# Mutating a minibinder against a Spirochaetales cyclic nucleotide-binding domain-containing protein

Target sequence: MGQENIHTYKNGEIIFTEGDPGEHMYVLLQGAVELRIKVNGAESVIKVIEEPNDFFGEMALIDGKPRSATAVAIKNTRLLEVNREAFENMILTNGKFALKIIKILSERIRQTNEHIENLLNTNPRDRINRGIVDYALRVNERIHDGSYKVRVLDLKNWLNTKLGITLDEIDNQLFRLLKAQTISYAPTSAQSKECIIVPPAFVKEYDRRTSQGVR

Starting binder sequence: SNLEIIRKLIALRAALENGEISGDEAFKKLTEYVTEWLDSGEDDEYSKKVQKMILELVFLIFSYMPLE

The two are predicted to dock like this:
């Protein structure tokens, strides 16, 4: 309906409900909208849309799946309704809009990965990987290519005592990482102790202190 | 009137494209014009054109706003 692309909502009105089919996205002209989900029977606010010209509801339009959240106006709000044809045309004719969509999806992927990482904090493999990085950064024995050199025995003792991970679990994970060539053994030297090389890519992947969710 | 809002939207687009106003300034003016248009309550043969022009102008303004 070309004549009714602009909708006004009062404070508290529902724009769409989690689980409904979605054939439109919305651009905020005025007001504010909360996106909410149900968690164990209680509603939780996951995002507030309050910047002029910000938008929401695009996921159902992009992927064809039901609404992933309930959208509720939290003051007098005006929205521009955008159907699939208008959305696709905007992508094709407005590169800055397309870049904004890409940035939003990229940030959602990053946030999802961070959420998965938090859920997997009880996952021994990821706890071991983060522990390896934490220890490598703590010892800070750099080599010329930017990698970290770490003594295996000292690392195992650190992971066992600090994180409570069994030596068998640690050995299994180190074996997996070495077999996959994700980490490598250092060349043998005059000392009798084995060392591993932890490359910068592995540090970057598992170092949560340097991976902030920048939007 | 719908004809008055059409003239305003055309002038706004021209000001934006000529660099006379920023994307943020243009969006603020657009929302003012939309409010005036909706408050007028006019619904005639031009109402569909006004809505289409508003949509197109929102899209255009995006290209003049900084990325974040």
């Amino acid at each position: 309906m070309g004549q009714e692309n602009i909708h006004t909502y009062k404070n508290g009105e529902i724009i769409f409900t989690e689980g409904d089919p979605g054939e439109h996205m919305y651009v905020l002209l005025q007001g504010a909208v909360e996106l909410r989900i149900k968690v164990n029977g209680a509603e939780s606010v996951i995002k507030v849309i309050e910047e002029p010209n910000d938008f929401f509801g695009e996921m159902a339009l992009i992927d064809g799946k039901p609404r992933s959240a309930t959208a509720v106006a939290i003051k007098n709000t005006r929205l521009l309704e955008v159907n699939r044809e208008a959305f696709e045309n905007m992508i094709l004719t407005n590169g800055k809009f397309a870049l904004k969509i890409i940035k939003i999806l990229s940030e959602r992927i990053r946030q999802t990965n961070e959420h998965i990482e938090n859920l997997l904090n009880t996952n021994p493999r990821d706890r071991i990987n983060r522990g390896i990085v934490d220890y490598a950064l703590r010892v800070n024995e750099r080599i010329h290519d930017g990698s970290y050199k770490v003594r295996v025995l000292d690392l195992k003792n650190w992971l066992n005592t600090k994180l409570g991970i069994t030596l068998d679990e640690i050995d299994n994970q180190l074996f997996r990482l070495l077999k996959a060539q994700t980490i490598s053994y250092a060349p043998t030297s005059a000392q009798s102790k084995e060392c591993i090389i932890v490359p910068p890519a592995f540090v970057k992947e598992y170092d949560r202190r340097t991976s902030q969710g920048v939007r | 009137s719908n004809l008055e809002i059409i003239r305003k939207l055309i002038a706004l687009r021209a000001a934006l494209e000529n660099g006379e106003i920023s994307g943020d300034e243009a969006f603020k003016k657009l929302t003012e014009y939309v409010t005036e248009w909706l408050d007028s309550g006019e619904d005639d043969e031009y109402s569909k054109k006004v809505q289409k022009m508003i949509l197109e102008l929102v899209f255009l303004i995006f290209s003049y706003m900084p990325l974040e």

All structures and outcomes here were computed rather than measured, so every effect on binding is a prediction.

## Trial 1: L to V at position 38, L to D at position 67

The binder's L38, in helix 2, rested against target R78, and L67, in the tail, against target K100. The predicted verdict was an improved binder, which became the parent, the design to beat. V38 touched target I6 as well as R78, and D67 formed a salt bridge with K100. An acid plausibly suited that lysine better, though either mutation could have supplied the gain.

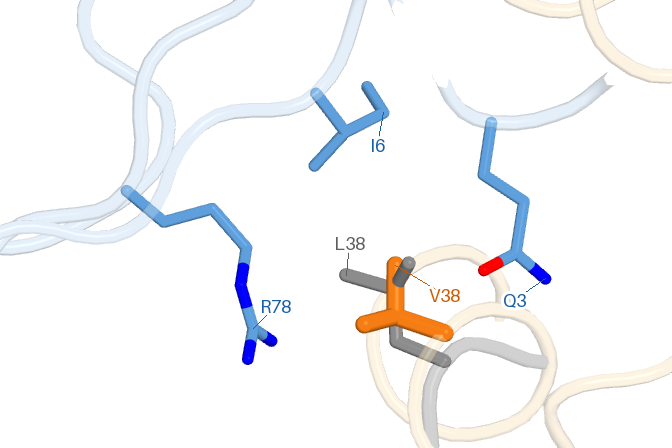
L to V at position 38 beside target Q3, I6 and R78, with the old side chain gray, the new one orange and the target blue. Only one of the repeated predictions is pictured each time, with dashes for its possible hydrogen bonds; only those that persist from model to model count as bonds in the text.

## Trial 2: W to N at position 37, K to W at position 48

W37 in helix 2 lay against target G2 and Q3, with a backbone hydrogen bond to Q3, while K48 in helix 3 grazed G2. With both mutations, predicted affinity fell steeply. The variant could not be placed reliably on the target. Losing one large ring or crowding in another may have been responsible.

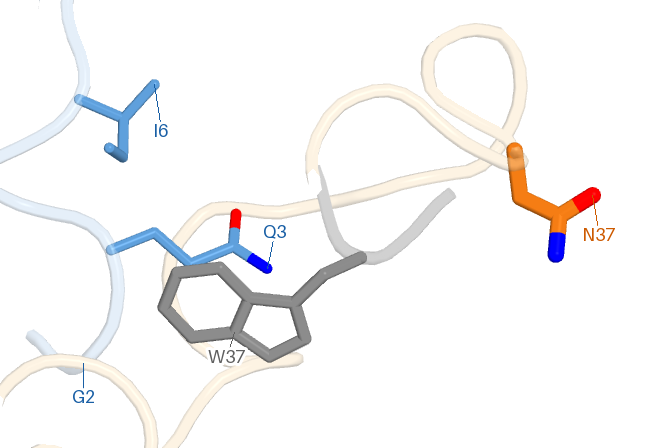
W to N at position 37, overlaid on the parent's pose, near target G2, Q3 and I6.

## Trial 3: F to Y at position 59, S to G at position 63

In helix 3, F59 touched target V82, M90 and F97, and S63 hydrogen-bonded to target N94. Modelling suggested much lower affinity than the parent's. Y59 kept M90 and made a backbone hydrogen bond with N94, but lost V82 and F97; G63 made only glancing contacts. The hydroxyl may have suited this nonpolar patch poorly, and glycine may have loosened the helix.

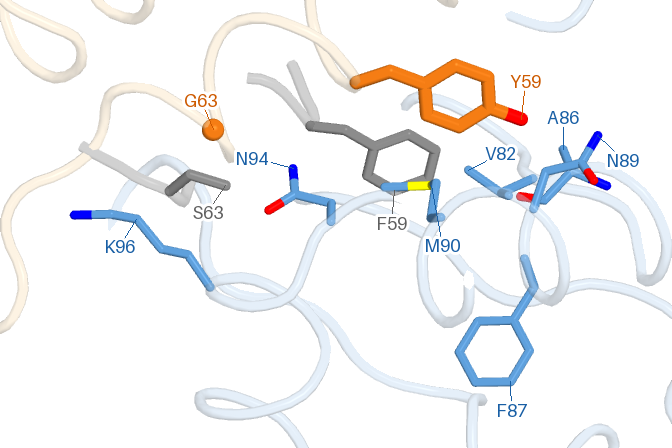
F to Y at position 59 and S to G at position 63, near target V82, M90, N94 and K96.

## Trial 4: F to I at position 59, F to L at position 62

F59 occupied the same patch, while its helix 3 neighbor F62 touched target F55, F97, K100, I101 and I104. The predicted verdict was a severely impaired binder. No dependable binding arrangement emerged, perhaps because removing both rings left too little to fill the hydrophobic surface.

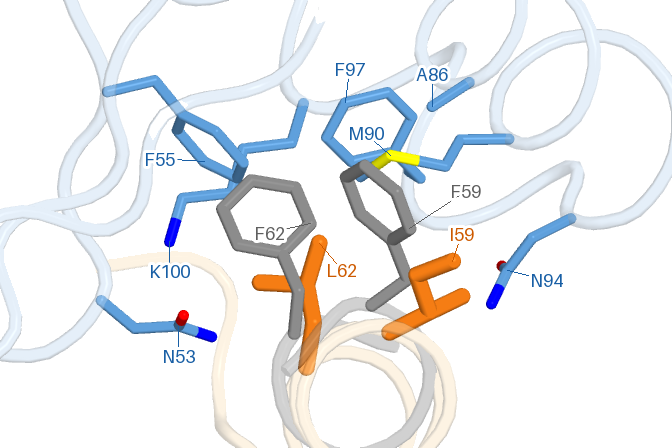
F to I at position 59 and F to L at position 62, near target F55, M90 and F97.

## Trial 5: F to R at position 27, F to W at position 62

F27 in helix 2 covered target L29, P52 and N53, and F62 lay among target F55, F97 and their neighbors. With these mutations, predicted affinity dropped. W62 retained the old contacts, whereas R27 exchanged its own for a salt bridge with target E51. Contacts along helix 2 also shifted. The new charge pairing possibly failed to repay the lost packing.

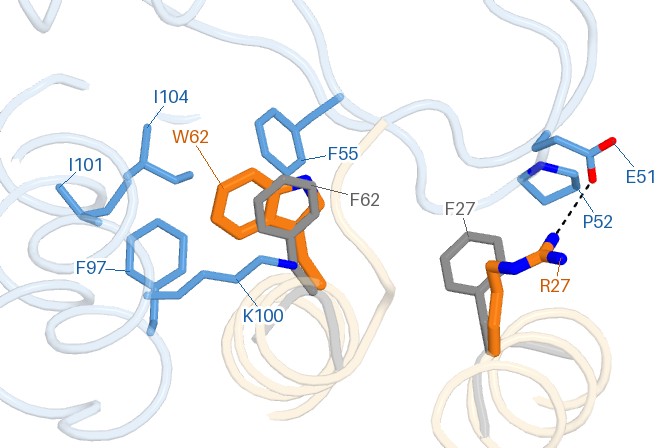
F to R at position 27 and F to W at position 62, with the parent overlaid on the new pose, near target E51, P52 and F97.

## Trial 6: S to I at position 63

S63 in helix 3 hydrogen-bonded to N94 in a target loop. The model suggested that this mutation raised affinity, and the variant became the parent. I63 gave up the bond and settled against K96 and F97 on a target helix. Covering the aromatic ring and the lysine's hydrocarbon stem was probably worth more than the polar contact.

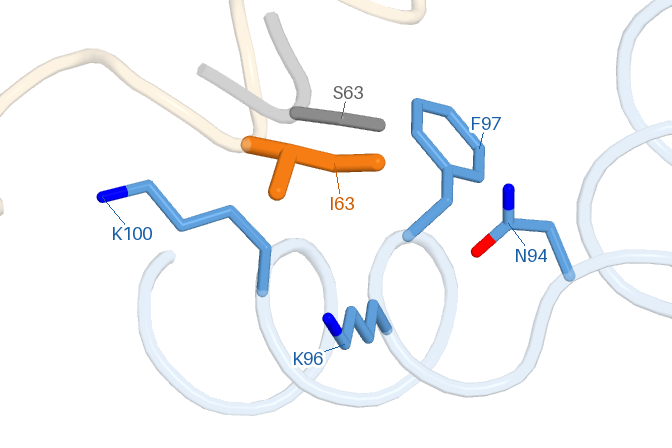
S to I at position 63, near target N94, K96 and F97.

## Trial 7: V to R at position 58

V58 in helix 3 sat against V27 and L80 on the target's strands. The computed verdict was a greatly impaired binder. Its position on the target became uncertain, probably because a long, charged side chain could not fit a snug, nonpolar site.

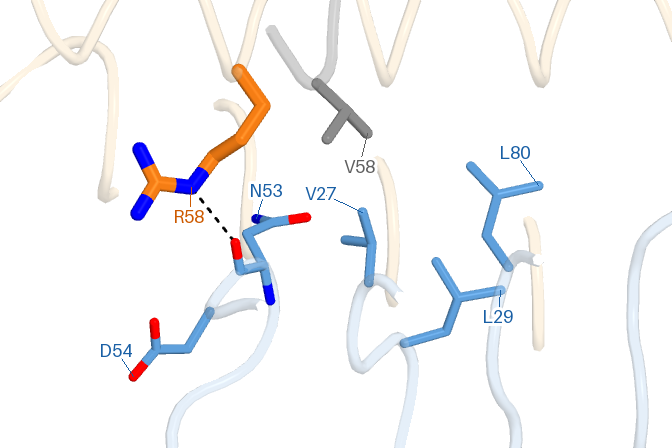
V to R at position 58, near target V27, L29 and L80.

## Trial 8: F to I at position 27, V to L at position 38

F27 touched target L29, P52 and N53, and V38 touched target I6. When both were changed, predicted affinity declined. I27 no longer reached L29, and the restored L38 met R78 in place of I6. Losing either hydrophobic contact could have contributed.

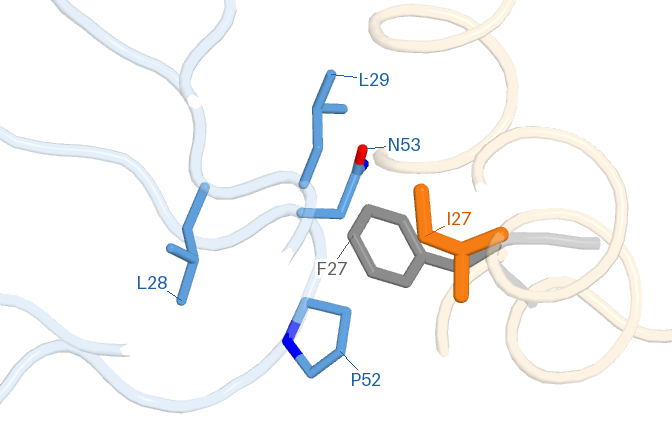
F to I at position 27, near target L29, P52 and N53.

## Trial 9: F to T at position 62, E to M at position 68

F62 contacted target F55, F97 and I104, while the binder's terminal E68 had no lasting partner. Modelling put affinity higher than before, making this the parent. T62 kept F97 and hydrogen-bonded to target N53, and M68 brushed target E107. The new bond may have helped, as may removing an acid near E107. Either way, a ring at position 62 appeared dispensable.

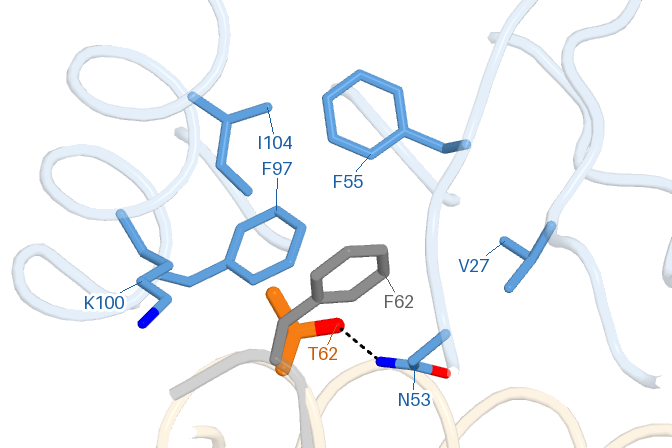
F to T at position 62, near target N53, F55 and F97.

## Trial 10: V to F at position 34, G to S at position 41

V34 in helix 2 lightly touched target I6, L29 and R78, and G41, in a loop, skimmed target Q3. The predicted verdict was a much poorer binder. F34 pressed against all three of its neighbors, but the binder's T35 lost its hydrogen bond to R78; S41 still only skimmed Q3. The ring may have been too bulky, or the loop may have needed glycine's flexibility.

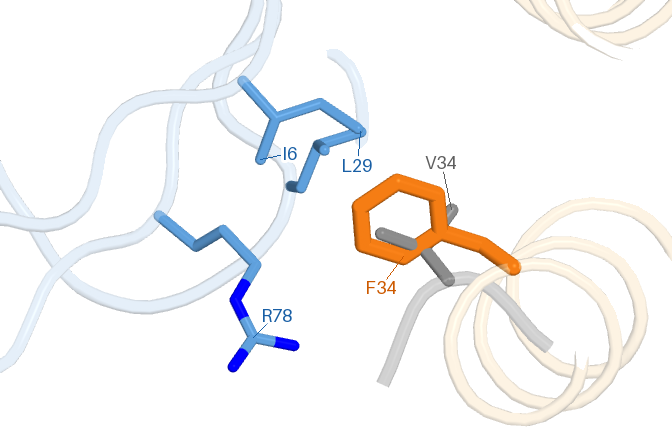
V to F at position 34, near target I6, L29 and R78.

## Trial 11: T to N at position 35

T35 in helix 2 hydrogen-bonded to target R78. With this mutation, predicted affinity was essentially preserved, and the parent was retained. N35 bonded to both R78 and target Q30. The extra bond perhaps added little because it only replaced bonds to water.

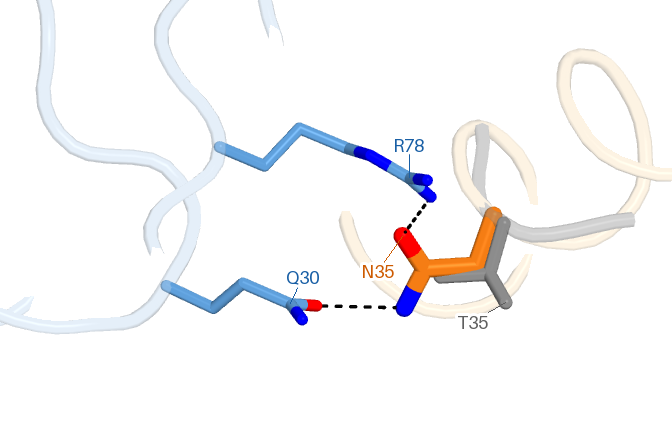
T to N at position 35, near target Q30 and R78.

## Trial 12: F to L at position 27, T to N at position 62

F27 lay over target L29, P52 and N53, while T62 bonded to N53 and touched target F97. The model suggested far lower affinity. It found no convincing complex, so no new contacts could be read. Changing two residues that both met N53 may have unsettled that region.

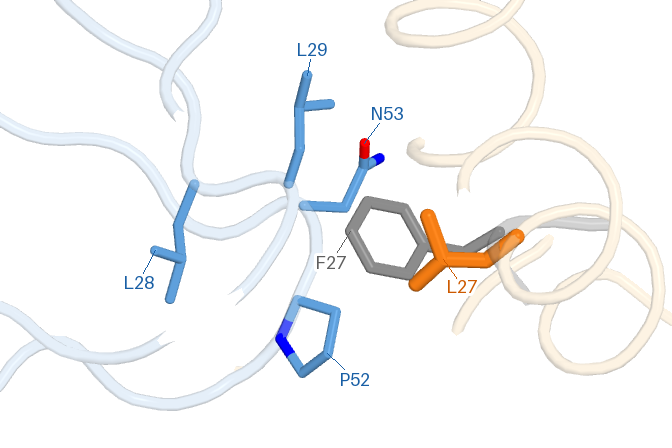
F to L at position 27, near target L29, P52 and N53.

## Trial 13: Q to R at position 51

Q51 in helix 3 hydrogen-bonded to the backbone of target G2 and touched N5. The predicted verdict was a roughly equivalent binder, so the parent stayed. R51 kept N5 and formed a salt bridge with target E4, apparently trading one polar contact for another of similar value.

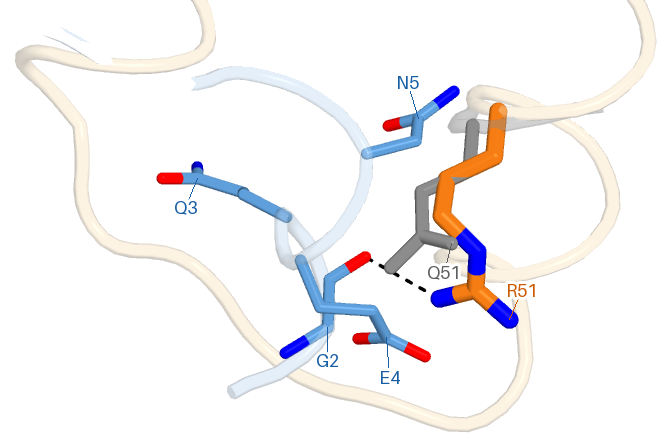
Q to R at position 51, near target G2, E4 and N5.

## Trial 14: D to H at position 43, I to L at position 63

D43, in a loop, rested against target M1, and I63 against target K96 and F97. With this pair, predicted affinity decreased. H43 scarcely reached M1, while L63 kept both partners. The weaker loop contact or leucine's different shape could have been the cause.

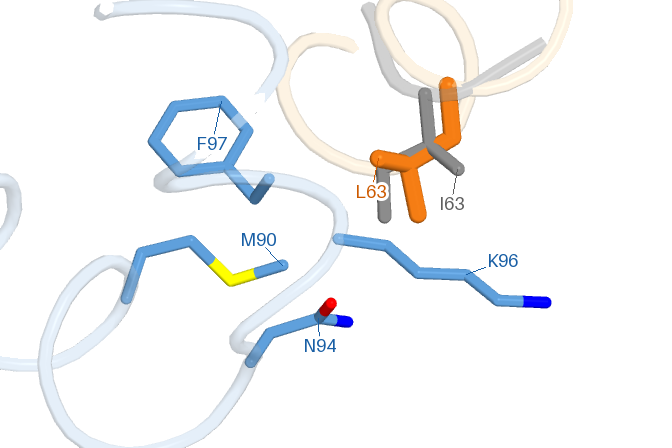
I to L at position 63, near target K96 and F97.

## Trial 15: K to R at position 29

K29 in the binder's helix 2 made no persistent contact with the target. Modelling left affinity about where it was, and the parent was kept. R29 also stayed clear of the target, as seemed reasonable for a swap preserving charge away from the interface.

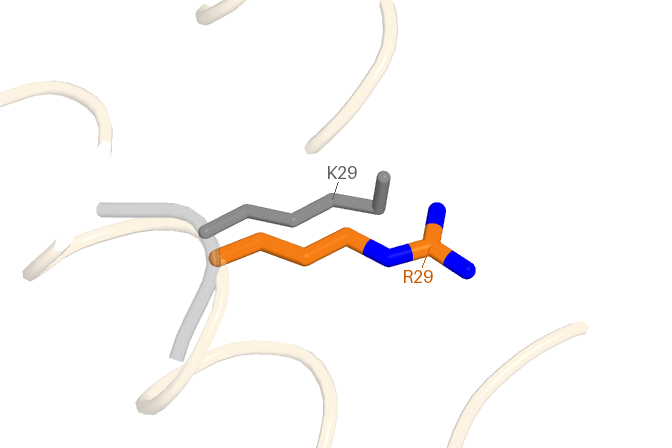
K to R at binder position 29, with no target residue close enough to draw.

## Trial 16: V to L at position 58, P to A at position 66

V58 nestled against target V27 and L80, and P66 in the tail grazed target K100. The computed verdict was a badly impaired binder. L58 kept L80 and made a backbone hydrogen bond with target N53, but traded V27 for L29; A66 still grazed K100. Together with the arginine result, this suggested limited room at position 58, although losing proline's rigidity may also have mattered.

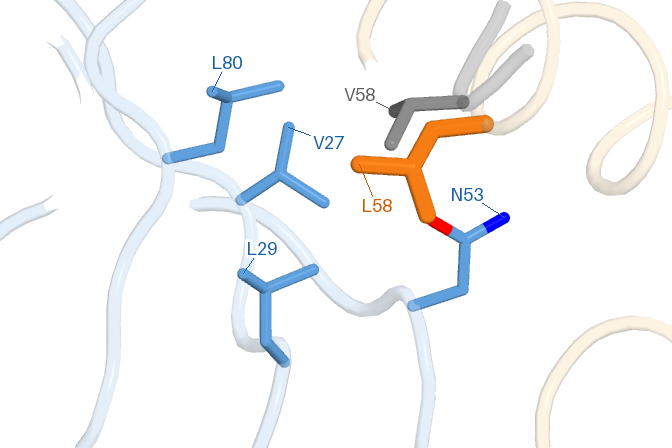
V to L at position 58, near target V27, L29, N53 and L80.

## Trial 17: G to A at position 23, L to Q at position 55

G23 in helix 2 had no regular target partner, and L55 in helix 3 touched target V82. With both mutations, predicted affinity climbed, and the variant replaced the parent. A23 remained off the interface and Q55 still touched V82, while the binder's I61 gained contact with target N53. These contacts did not clearly explain the gain, though alanine may have steadied its helix.

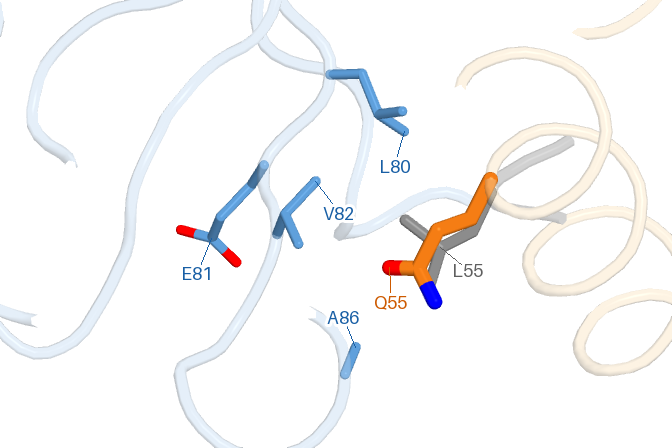
L to Q at position 55, near target L80, V82 and A86.

## The resulting design

The trial 17 variant was the best overall, with a confidently modelled interface and predicted binding far better than at the start. It carried A23, V38, Q55, T62, I63, D67 and M68.

Final binder sequence: SNLEIIRKLIALRAALENGEISADEAFKKLTEYVTEWVDSGEDDEYSKKVQKMIQELVFLITIYMPDM

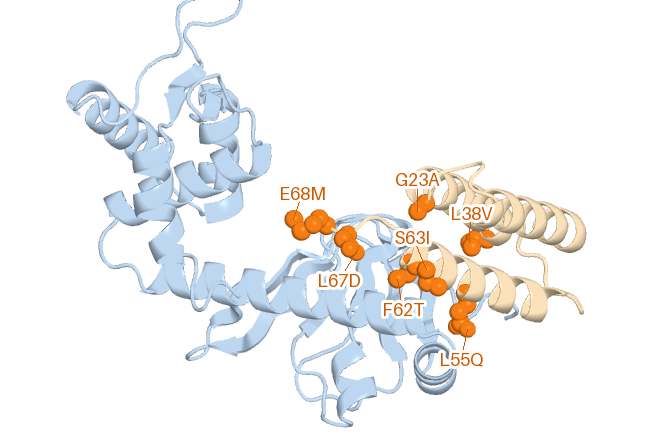
The final complex, with the target pale blue, the binder pale orange and side chains differing from the start as orange spheres.

## What this target wants from a binder

The predictions favored a hydrophobic center on binder helix 3: compact V58 against target V27 and L80, F59 against V82, M90 and F97, and I63 against K96 and F97. On helix 2, they favored keeping F27 over target L29 and P52, W37 against the target's N-terminus, and small valines at positions 34 and 38 near target I6.

Polar residues suited the surrounding sites, with T62 bonding to target N53 and D67 pairing with target K100 and K103. Position 35 accepted T or N, and position 51 accepted Q or R, but the new polar contacts brought no predicted gain.

The predictions argued against a long, charged residue at position 58. They also discouraged extra bulk at 34 or 58, glycine at 63, and replacing the rings at 27, 37 or 59, though these lessons came from paired mutations and were less certain.